The target was a stress-response A/B barrel domain-containing protein from Actinomycetes; the sequence shown may be one domain of it.

Target sequence: MMIQHTVCFTLVHPTGSDAERDFLTTAAAVLPNVPGVTGFRIARQVGSQSDLRWQFSMDFPDSATYAAYDAHPDHRGFVESRWIAEVSSFTEFDFEPYDGAAA

The site combined a helix carrying E80, S81, W83, I84 and A85, a following loop at V87, and a strand running through S88, F90, T91, E92 and D94. It therefore offered a greasy centre around I84 and F90, with acidic residues at both ends: E80 on one side, E92 and D94 on the other.

The binder was a nanobody, a single antibody domain that reaches its target mainly through three loops, CDR1 to CDR3. Its residues are numbered sequentially along the chain.

Starting binder sequence: QVQLVESGGGLVQAGDSLRLSCAASGLTSLIYAMGWFRQAPGREREFVASIIVSSGRTYGTDSVKGRFAISRDNAKNTMYLQMNSLKPEDTAVYYCAAFVVFPDRSGKRYWGQGTQVTVSS

Predicted starting complex, target first:
């Protein structure tokens, strides 16, 4: 069963700064290249409903592939060296597709 | 909430050593990582070093590599930064930070008030 993994977050960096861009660029170079990741997307919050200014989203073919991504040294390295240093807050959401409405 | 109290800052000469301490209280069982940041006048706050609570693995920025060592006493919920071979460019306010991960898969960073380190030539 496909897993859609989403994390909404905000950074310690000022909006529009070089440091903000560097973080997002590095994430886009590292995270999509971990085995099993597809559909990697970065989006900016345009609403006022929360302080979480950024979203990463990605897809996995099953929960085992998602667990392997979570444990993968490239993912953990990014978390420990960049995420921990530069993210001020985040929330994760994990979804699976629902096709029952089409019936 | 997490409360963080730094200590150990001061005025020293180039080449000297200092040891910073950061005592954590509140929500301490949820702390995923702790770290040190610094901010010199007119500059952005920059990452210095971090430690992952569960593994003890450490990270450090290139400018302090080999000179600064981060450690943590789990029993006391206290993190340390040993700063050796201090240079005038290390002059800054040093902030303790804790990165907390909650059971609902959200996370938040908490800051201390900072401690001044001044390194004269």
């Amino acid at each position: 069963m496909m897993i859609q993994h989403t994390v909404c977050f905000t950074l310690v960096h000022p909006t529009g700064s070089d440091a903000e861009r560097d973080f997002l660029t590095t994430a886009a170079a590292v995270l999509p290249n971990v085995p099993g990741v597809t559909g990697f997307r970065i989006a900016r919050q345009v609403g006022s409903q929360s302080d979480l200014r950024w979203q990463f989203s990605m897809d996995f073919p099953d929960s085992a592939t998602y667990a392997a991504y979570d444990a993968h040294p490239d993912h953990r390295g990014f978390v420990e060296s960049r995420w921990i240093a530069e993210v001020s807050s985040f929330t994760e959401f994990d979804f699976e597709p629902y096709d029952g409405a089409a019936a | 909430q997490v409360q963080l109290v730094e200590s150990g800052g001061g005025l020293v000469q180039a080449g000297d050593s200092l040891r910073l301490s950061c005592a954590a209280s509140g929500l301490t069982s949820l702390i995923y990582a702790m770290g040190w940041f610094r901010q010199a006048p007119g500059r952005e706050r920059e990452f210095v070093a971090s430690i992952i609570v569960s593994s003890g693995r450490t990270y450090g920025t290139d400018s302090v590599k080999g000179r600064f060592a981060i450690s943590r006493d789990n029993a006391k919920n206290t993190m340390y930064l040993q700063m050796n071979s201090l240079k005038p460019e290390d002059t800054a306010v040093y902030y303790c930070a804790a990165f907390v991960v909650f059971p609902d898969r959200s996370g938040k960073r908490y800051w201390g008030q900072g401690t001044q380190v001044t390194v004269s030539s």

In the starting complex, CDR1 residue Y32 lay against I84, CDR2 residue R57 formed a salt bridge with E80, and CDR3 supplied most other contacts. Structures and outcomes alike were computed; nothing here was measured in an assay. Each candidate was compared with the reference, the best design so far. Mutations came in groups, so an outcome belongs to the group unless stated otherwise.

### Y32N/S50A/R57K/R105E

This candidate joined Y32N in CDR1, S50A and R57K in CDR2, and R105E in CDR3. It was predicted to destabilize the complex strongly, and the reference stayed as it was. R105 had formed salt bridges with the target's E92 and D94 and an H-bond to Y66. Glutamate probably brought repulsion to that acidic patch, although the model could not place the variant reliably.

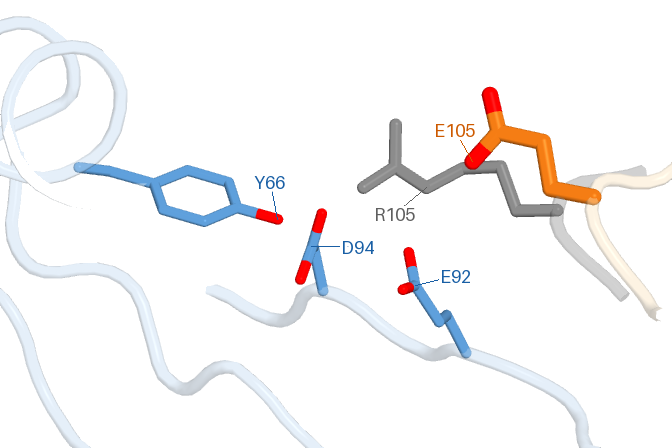
Close-up of R105E near target residues Y66, E92 and D94, with the old side chain gray, the new one orange and the target blue. In every panel, a dashed line is a polar contact in that particular model; some don't hold up in repeat predictions, and the text doesn't count them.

### Y32A/F99D/G107D

Y32A in CDR1, with F99D and G107D in CDR3, was strongly disfavored by the calculation and was not carried forward. F99 had rested against the target's W83, I84 and F90, while the backbone of G107 had H-bonded to that of F90. A charged aspartate at 99 would be expected to suit such a greasy pocket poorly. No dependable new contacts could be read.

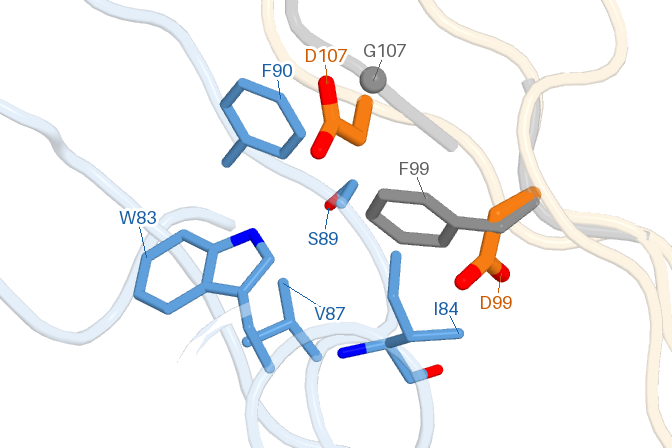
Close-up of F99D and G107D, the variant laid onto the earlier design's pose, with target residues W83, I84, V87, S89 and F90.

### Y32K/Y59N/G107Q/R109W

With Y32K in CDR1, Y59N in CDR2, and G107Q and R109W in CDR3, the complex was computed to be far less favorable. The reference was kept. R109's side chain had H-bonded to the target backbone at I84 and V87, and Y59 had H-bonded to E80. Tryptophan cannot replace arginine's several H-bonds, which may have contributed; the variant's own pose was uncertain.

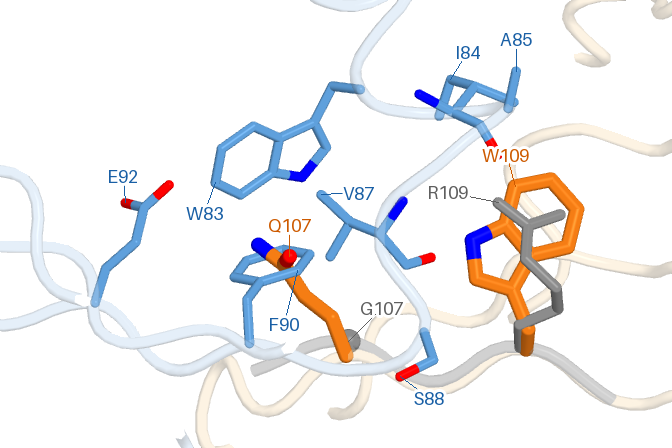
Close-up of R109W and G107Q, the variant laid onto the earlier design's pose, with target residues W83, I84, A85, V87, S88, F90 and E92.

### Y59N/F99W/S106M/K108T

Y59N in CDR2 was combined with F99W, S106M and K108T in CDR3. This group was predicted to bind much worse, leaving the reference in place. Y59 had contacted E80 and S81, S106 had touched T91, and K108 had made only marginal contact with S88 and S89. The larger side chains at 99 and 106 may have been hard to fit, but without a trustworthy pose this remains a guess.

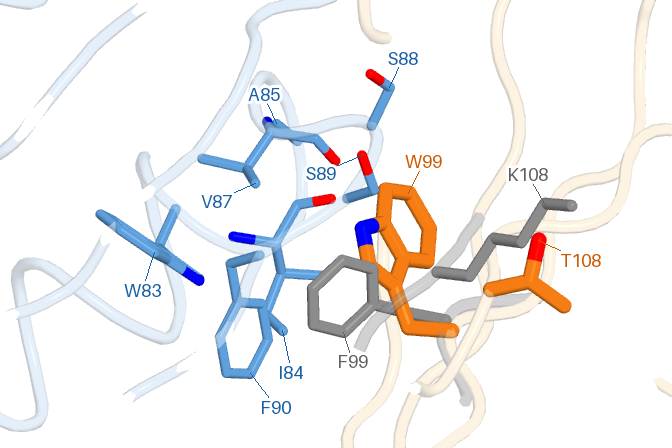
Close-up of F99W and K108T, the variant laid onto the earlier design's pose, with target residues W83, I84, A85, V87, S88, S89 and F90.

### F99Y/R105M/R109K

These three CDR3 mutations, F99Y, R105M and R109K, were together strongly unfavorable by computation, so none was retained. Here the new contacts were readable. Y99 kept its predecessor's packing and gained an H-bond to W83, and K109 still H-bonded to the target backbone. M105, however, lost the salt bridges to E92 and D94 and the H-bond to Y66. That loss of charge pairing is the likeliest explanation the contacts offer.

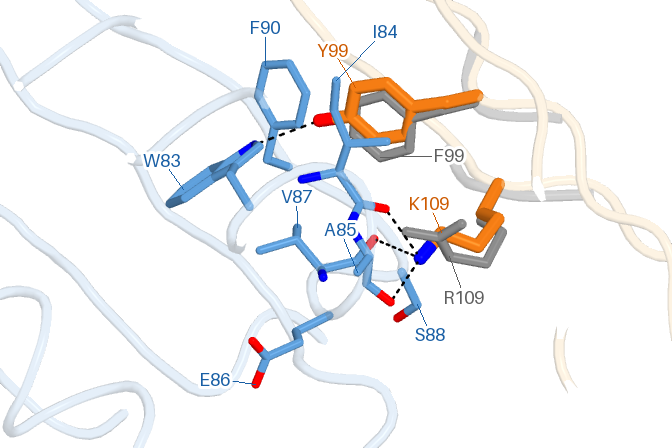
Close-up of R109K and F99Y with target residues W83, I84, A85, E86, V87, S88 and F90.

### Y32W/Y59W/V101M

Y32W in CDR1, Y59W in CDR2 and V101M in CDR3 were predicted to stabilize the complex, and this candidate became the new reference. W32 reached V79 as well as I84, and M101 settled against F90, which V101 had only grazed. W59 kept its packing on E80 and S81 without the former H-bond. Greater hydrophobic contact plausibly outweighed that loss, along with F99's lost contacts to W83 and F90 and R105's lost H-bond to Y66.

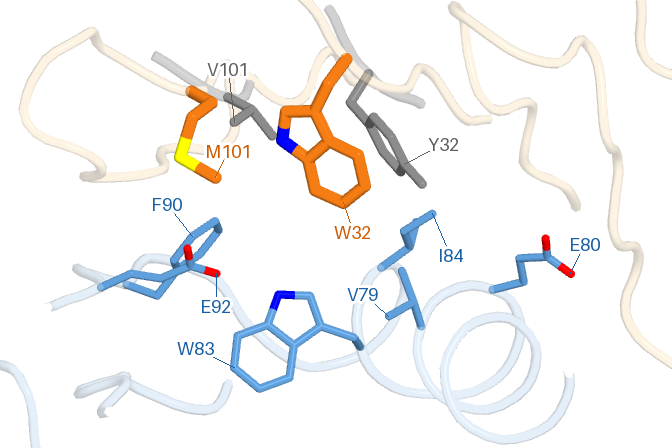
Close-up of Y32W and V101M with target residues V79, E80, W83, I84, F90 and E92.

### F99V/S106D/G107F/R109M

Four CDR3 mutations, F99V, S106D, G107F and R109M, were applied to the new reference. The calculation strongly disfavored them, and the reference did not change. At this stage F99 lay against I84, S106 against T91 and R109 against S88, while G107 held its backbone H-bond with F90. An added negative charge at 106, close to the acidic E92, may have been unwelcome. The new pose was too uncertain to test this.

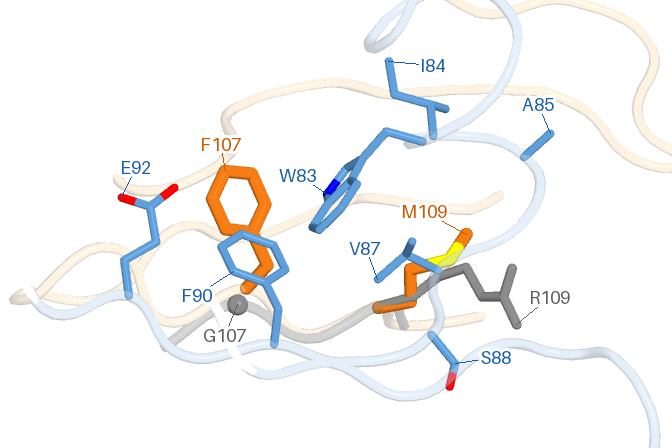
Close-up of G107F and R109M, the variant laid onto the earlier design's pose, with target residues W83, I84, A85, V87, S88, F90 and E92.

### R57K/W59Y/F99I/M101L

R57K and W59Y in CDR2, with F99I and M101L in CDR3, were computed to be favorable, and the candidate became the reference. K57 preserved the salt bridge with E80 and also packed on it. Y59 covered E80 and S81 as W59 had, I99 still met I84, and L101 still met F90. Nearby, R105 regained its salt bridge with D94 and R109 an H-bond to the backbone of I84. This recovery of polar contacts may account for the gain.

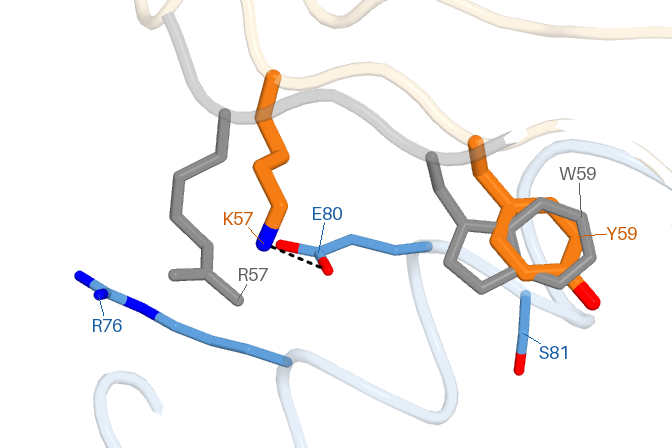
Close-up of W59Y and R57K with target residues R76, E80 and S81.

### K57E/L101I/G107F/R109N

K57E in CDR2 and L101I, G107F and R109N in CDR3 were predicted to weaken binding severely; the reference held. K57 had paired with E80, and R109 had bonded to the backbone of I84 and V87. Glutamate at 57 would place like charge beside E80, a probable penalty. No reliable pose showed how the other three residues settled.

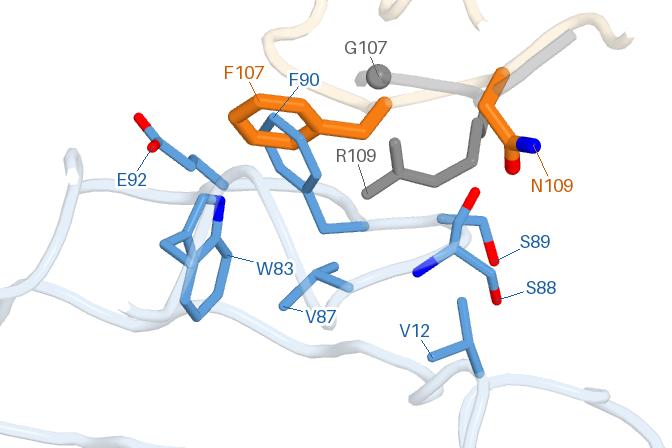
Close-up of R109N and G107F, the variant laid onto the earlier design's pose, with target residues V12, W83, V87, S88, S89, F90 and E92.

### D104Y/R105H/R109W

The CDR3 group D104Y, R105H and R109W was predicted to bind far worse and was set aside. The binder shifted on the target. Y104 found new packing on S63, Y66 and A67, and W109 on W83, I84 and F90, but H105 kept only slight contact with Y66, E92 and D94. The added aromatic contact apparently did not compensate for the lost salt bridges and H-bonds.

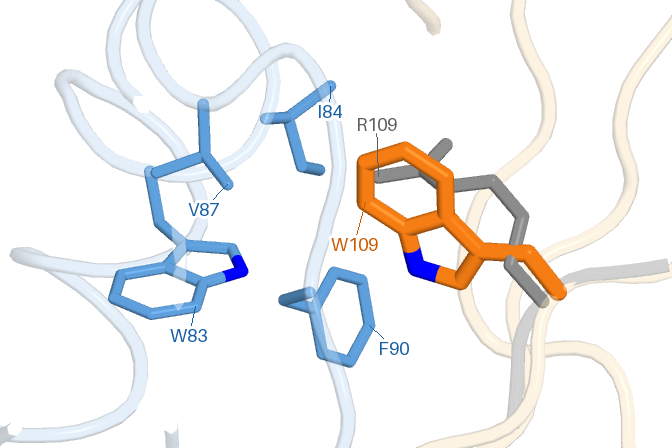
Close-up of R109W, the old binder laid onto the new pose, with target residues W83, I84, V87 and F90.

### L101F/S106N/R109I

L101F, S106N and R109I, all in CDR3, were strongly destabilizing in the calculation, and the reference carried on. L101 had packed on F90, S106 on T91, and R109 had H-bonded to the target backbone. Isoleucine has no polar group with which to keep R109's H-bonds, a likely part of the problem. The model gave no dependable view of the replacements.

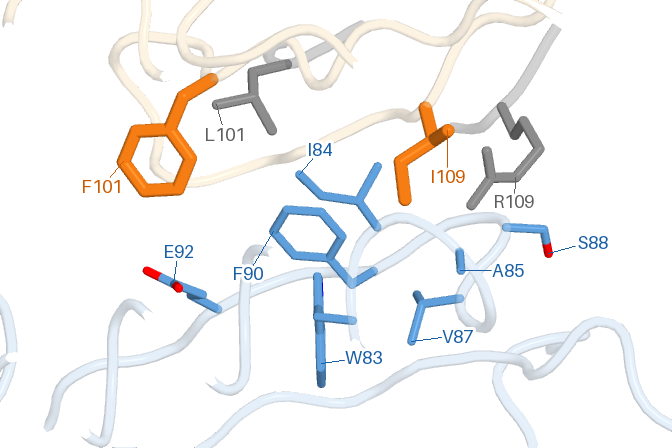
Close-up of R109I and L101F with target residues W83, I84, A85, V87, S88, F90 and E92.

### S50T/K57L/G107D

S50T and K57L in CDR2, together with G107D in CDR3, were computed to be highly unfavorable, so the reference remained. S50 had made only faint contact with E80 and I84, whereas K57 had held a salt bridge with E80. Leucine, being uncharged, cannot form that bridge, which may explain part of the drop. The variant's contacts were not resolved with confidence.

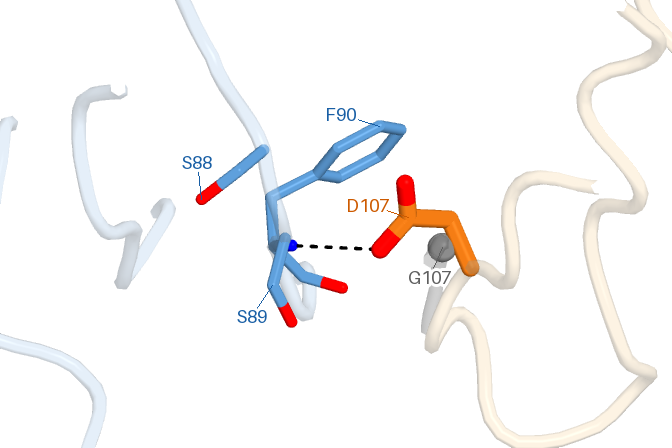
Close-up of G107D with target residues S88, S89 and F90.

### A33P/S50N/Y59W

A33P in CDR1, with S50N and Y59W in CDR2, was predicted to bind worse, though the drop was less severe than a collapse. The reference was retained. P33 still touched I84, and N50 now packed there too. W59 kept S81 but lost E80, while I52 gained contact with E80 and W32 with F90. These contacts, mostly kept or increased, do not explain the decline.

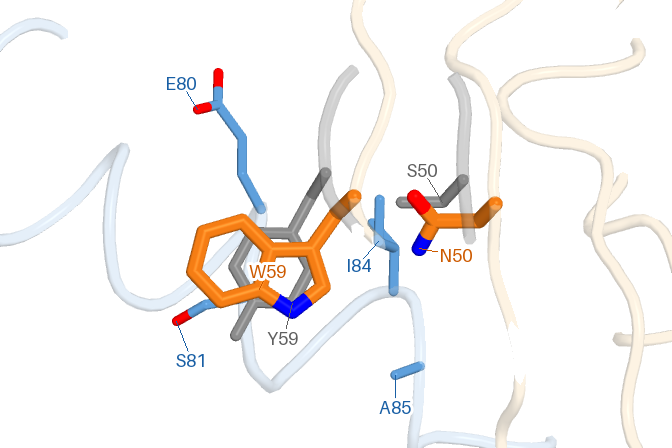
Close-up of Y59W and S50N with target residues E80, S81, I84 and A85.

### S50T/L101S/R105N/G107D

S50T in CDR2 was joined by L101S, R105N and G107D in CDR3. The calculation strongly disfavored the group, and the reference was unaffected. L101 had lain against F90 and R105 had bridged E92 and D94. Asparagine is neutral and so cannot form those salt bridges, a plausible contributor. The new arrangement could not be trusted in detail.

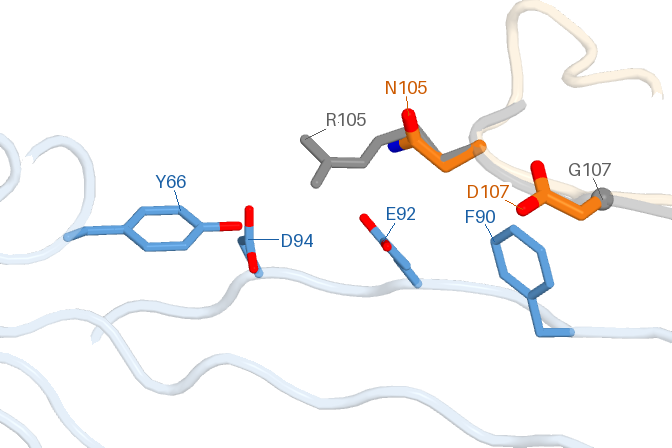
Close-up of R105N and G107D, the variant laid onto the earlier design's pose, with target residues Y66, F90, E92 and D94.

### I99W/R105Q/S106L

I99W, R105Q and S106L in CDR3 were predicted to destabilize the complex strongly and were not adopted. I99 had packed on I84, S106 on T91, and R105 had formed its salt bridges with E92 and D94. Glutamine is polar but uncharged, so losing that charge pairing probably hurt. No firm pose was available for the variant.

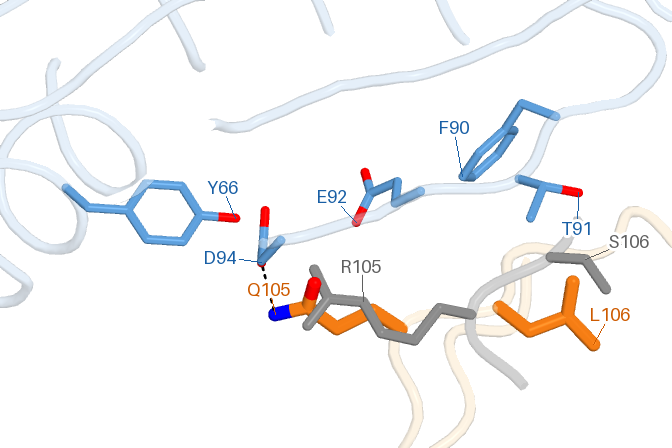
Close-up of R105Q and S106L with target residues Y66, F90, T91, E92 and D94.

### W32Y/I99Y/L101F/R109Y

W32Y in CDR1 and I99Y, L101F and R109Y in CDR3 were computed to be much less favorable, and the reference stood. Several contacts grew: Y99 H-bonded to W83 and to the backbone of V87, and F101 touched I84 as well as F90. In exchange, Y32 lost V79 and W83, and Y109 kept a side-chain H-bond to I84's backbone but not V87's. The smaller aromatic surface at 32 may have mattered, but the mixed contacts do not settle it.

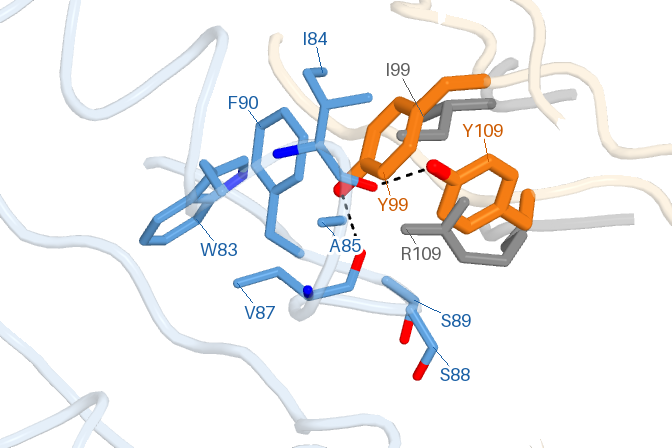
Close-up of R109Y and I99Y with target residues W83, I84, A85, V87, S88, S89 and F90.

### A33V/Y59F/D104N/G107S

A33V in CDR1, Y59F in CDR2, and D104N and G107S in CDR3 were predicted to bind worse, by a moderate margin. The reference was kept. V33 still met I84, F59 still covered E80 and S81, and N104 remained at the edge of E92. S107 retained the backbone H-bond with F90 and added a side-chain one to F90's backbone. Nothing in these contacts accounts for the loss.

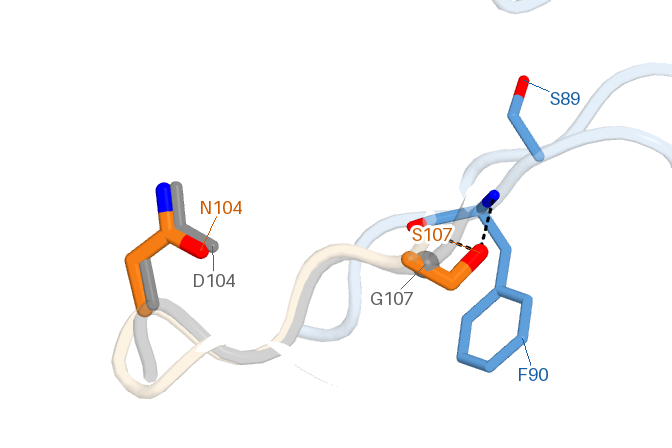
Close-up of G107S and D104N with target residues S89 and F90.

### I52L/Y59R/L101V/R105Y

I52L and Y59R in CDR2, with L101V and R105Y in CDR3, were strongly disfavored by the calculation, so the reference did not move. L52 still packed on I84, but R59 kept only S81, and V101 barely met F90. Y105 preserved the backbone H-bond with E92 yet formed no salt bridge to E92 or D94. Loss of that charge pairing is the most evident likely cause.

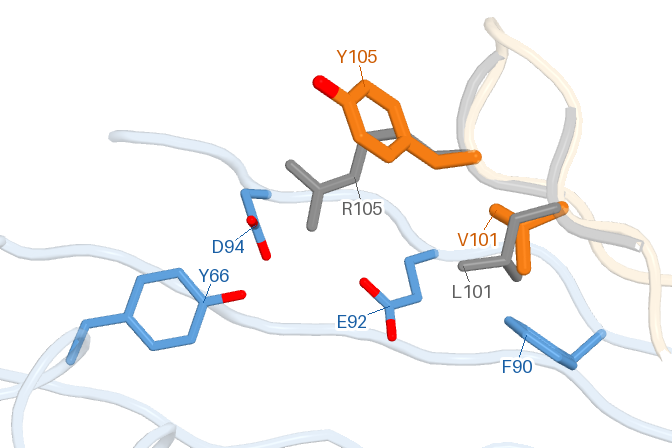
Close-up of R105Y and L101V with target residues Y66, F90, E92 and D94.

### W32F/S50G/D104F/G107A

W32F in CDR1, S50G in CDR2, and D104F and G107A in CDR3 were predicted to destabilize the complex strongly, and the reference survived unchanged. W32 had spanned V79, W83 and I84. Phenylalanine is also aromatic but smaller, and may have covered less of that surface. The uncertain pose leaves the share of each mutation open.

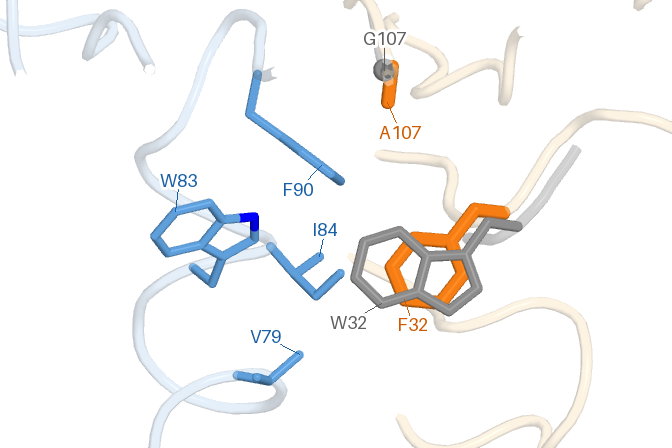
Close-up of W32F and G107A with target residues V79, W83, I84 and F90.

### The best design and what the target wants

The overall best was the candidate that introduced R57K/W59Y/F99I/M101L. Relative to the start it carried Y32W, R57K, F99I and V101L, with Y59 back in place, and it was predicted to bind far better.

Best binder sequence: QVQLVESGGGLVQAGDSLRLSCAASGLTSLIWAMGWFRQAPGREREFVASIIVSSGKTYGTDSVKGRFAISRDNAKNTMYLQMNSLKPEDTAVYYCAAIVLFPDRSGKRYWGQGTQVTVSS

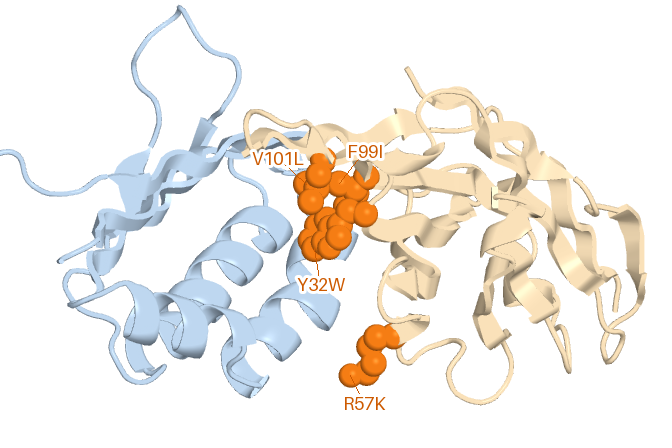
The whole final complex, target pale blue and binder pale orange, with the side chains that differ from the start as orange spheres.

The predictions favor a binder that fills the greasy centre of the site and answers the acids at its edges. At 32, tryptophan was favored, covering V79, W83 and I84; groups with asparagine, alanine, lysine, tyrosine or phenylalanine there all fared worse. At 99, isoleucine against I84 belonged to the best design, while groups bringing in aspartate, valine, tyrosine or tryptophan fell. At 101, methionine and then leucine came with gains, packing on F90. Serine, valine, isoleucine and phenylalanine came with losses, so hydrophobicity alone was not enough.

Charge appeared to matter at two places. Position 57 favored a positive side chain facing E80: arginine and lysine both made the salt bridge, whereas groups with glutamate or leucine failed. Position 105 favored arginine facing E92 and D94, since every group that replaced it was strongly disfavored.

R109 is best kept for its H-bonds to the target backbone; even lysine, which kept such bonds, appeared in a failed group. G107, whose backbone bonds to F90, and S106, beside T91, also seem best left alone. Tyrosine at 59 suited E80 and S81; tryptophan there appeared in one improved group and one weaker one, so its effect is unresolved.

The predictions advise against negative charge near E80, E92 or D94, and against trading R105 or R109 for extra greasy or aromatic surface. Because the mutations were always tested in groups, these are preferences for whole combinations, not proven effects of single residues.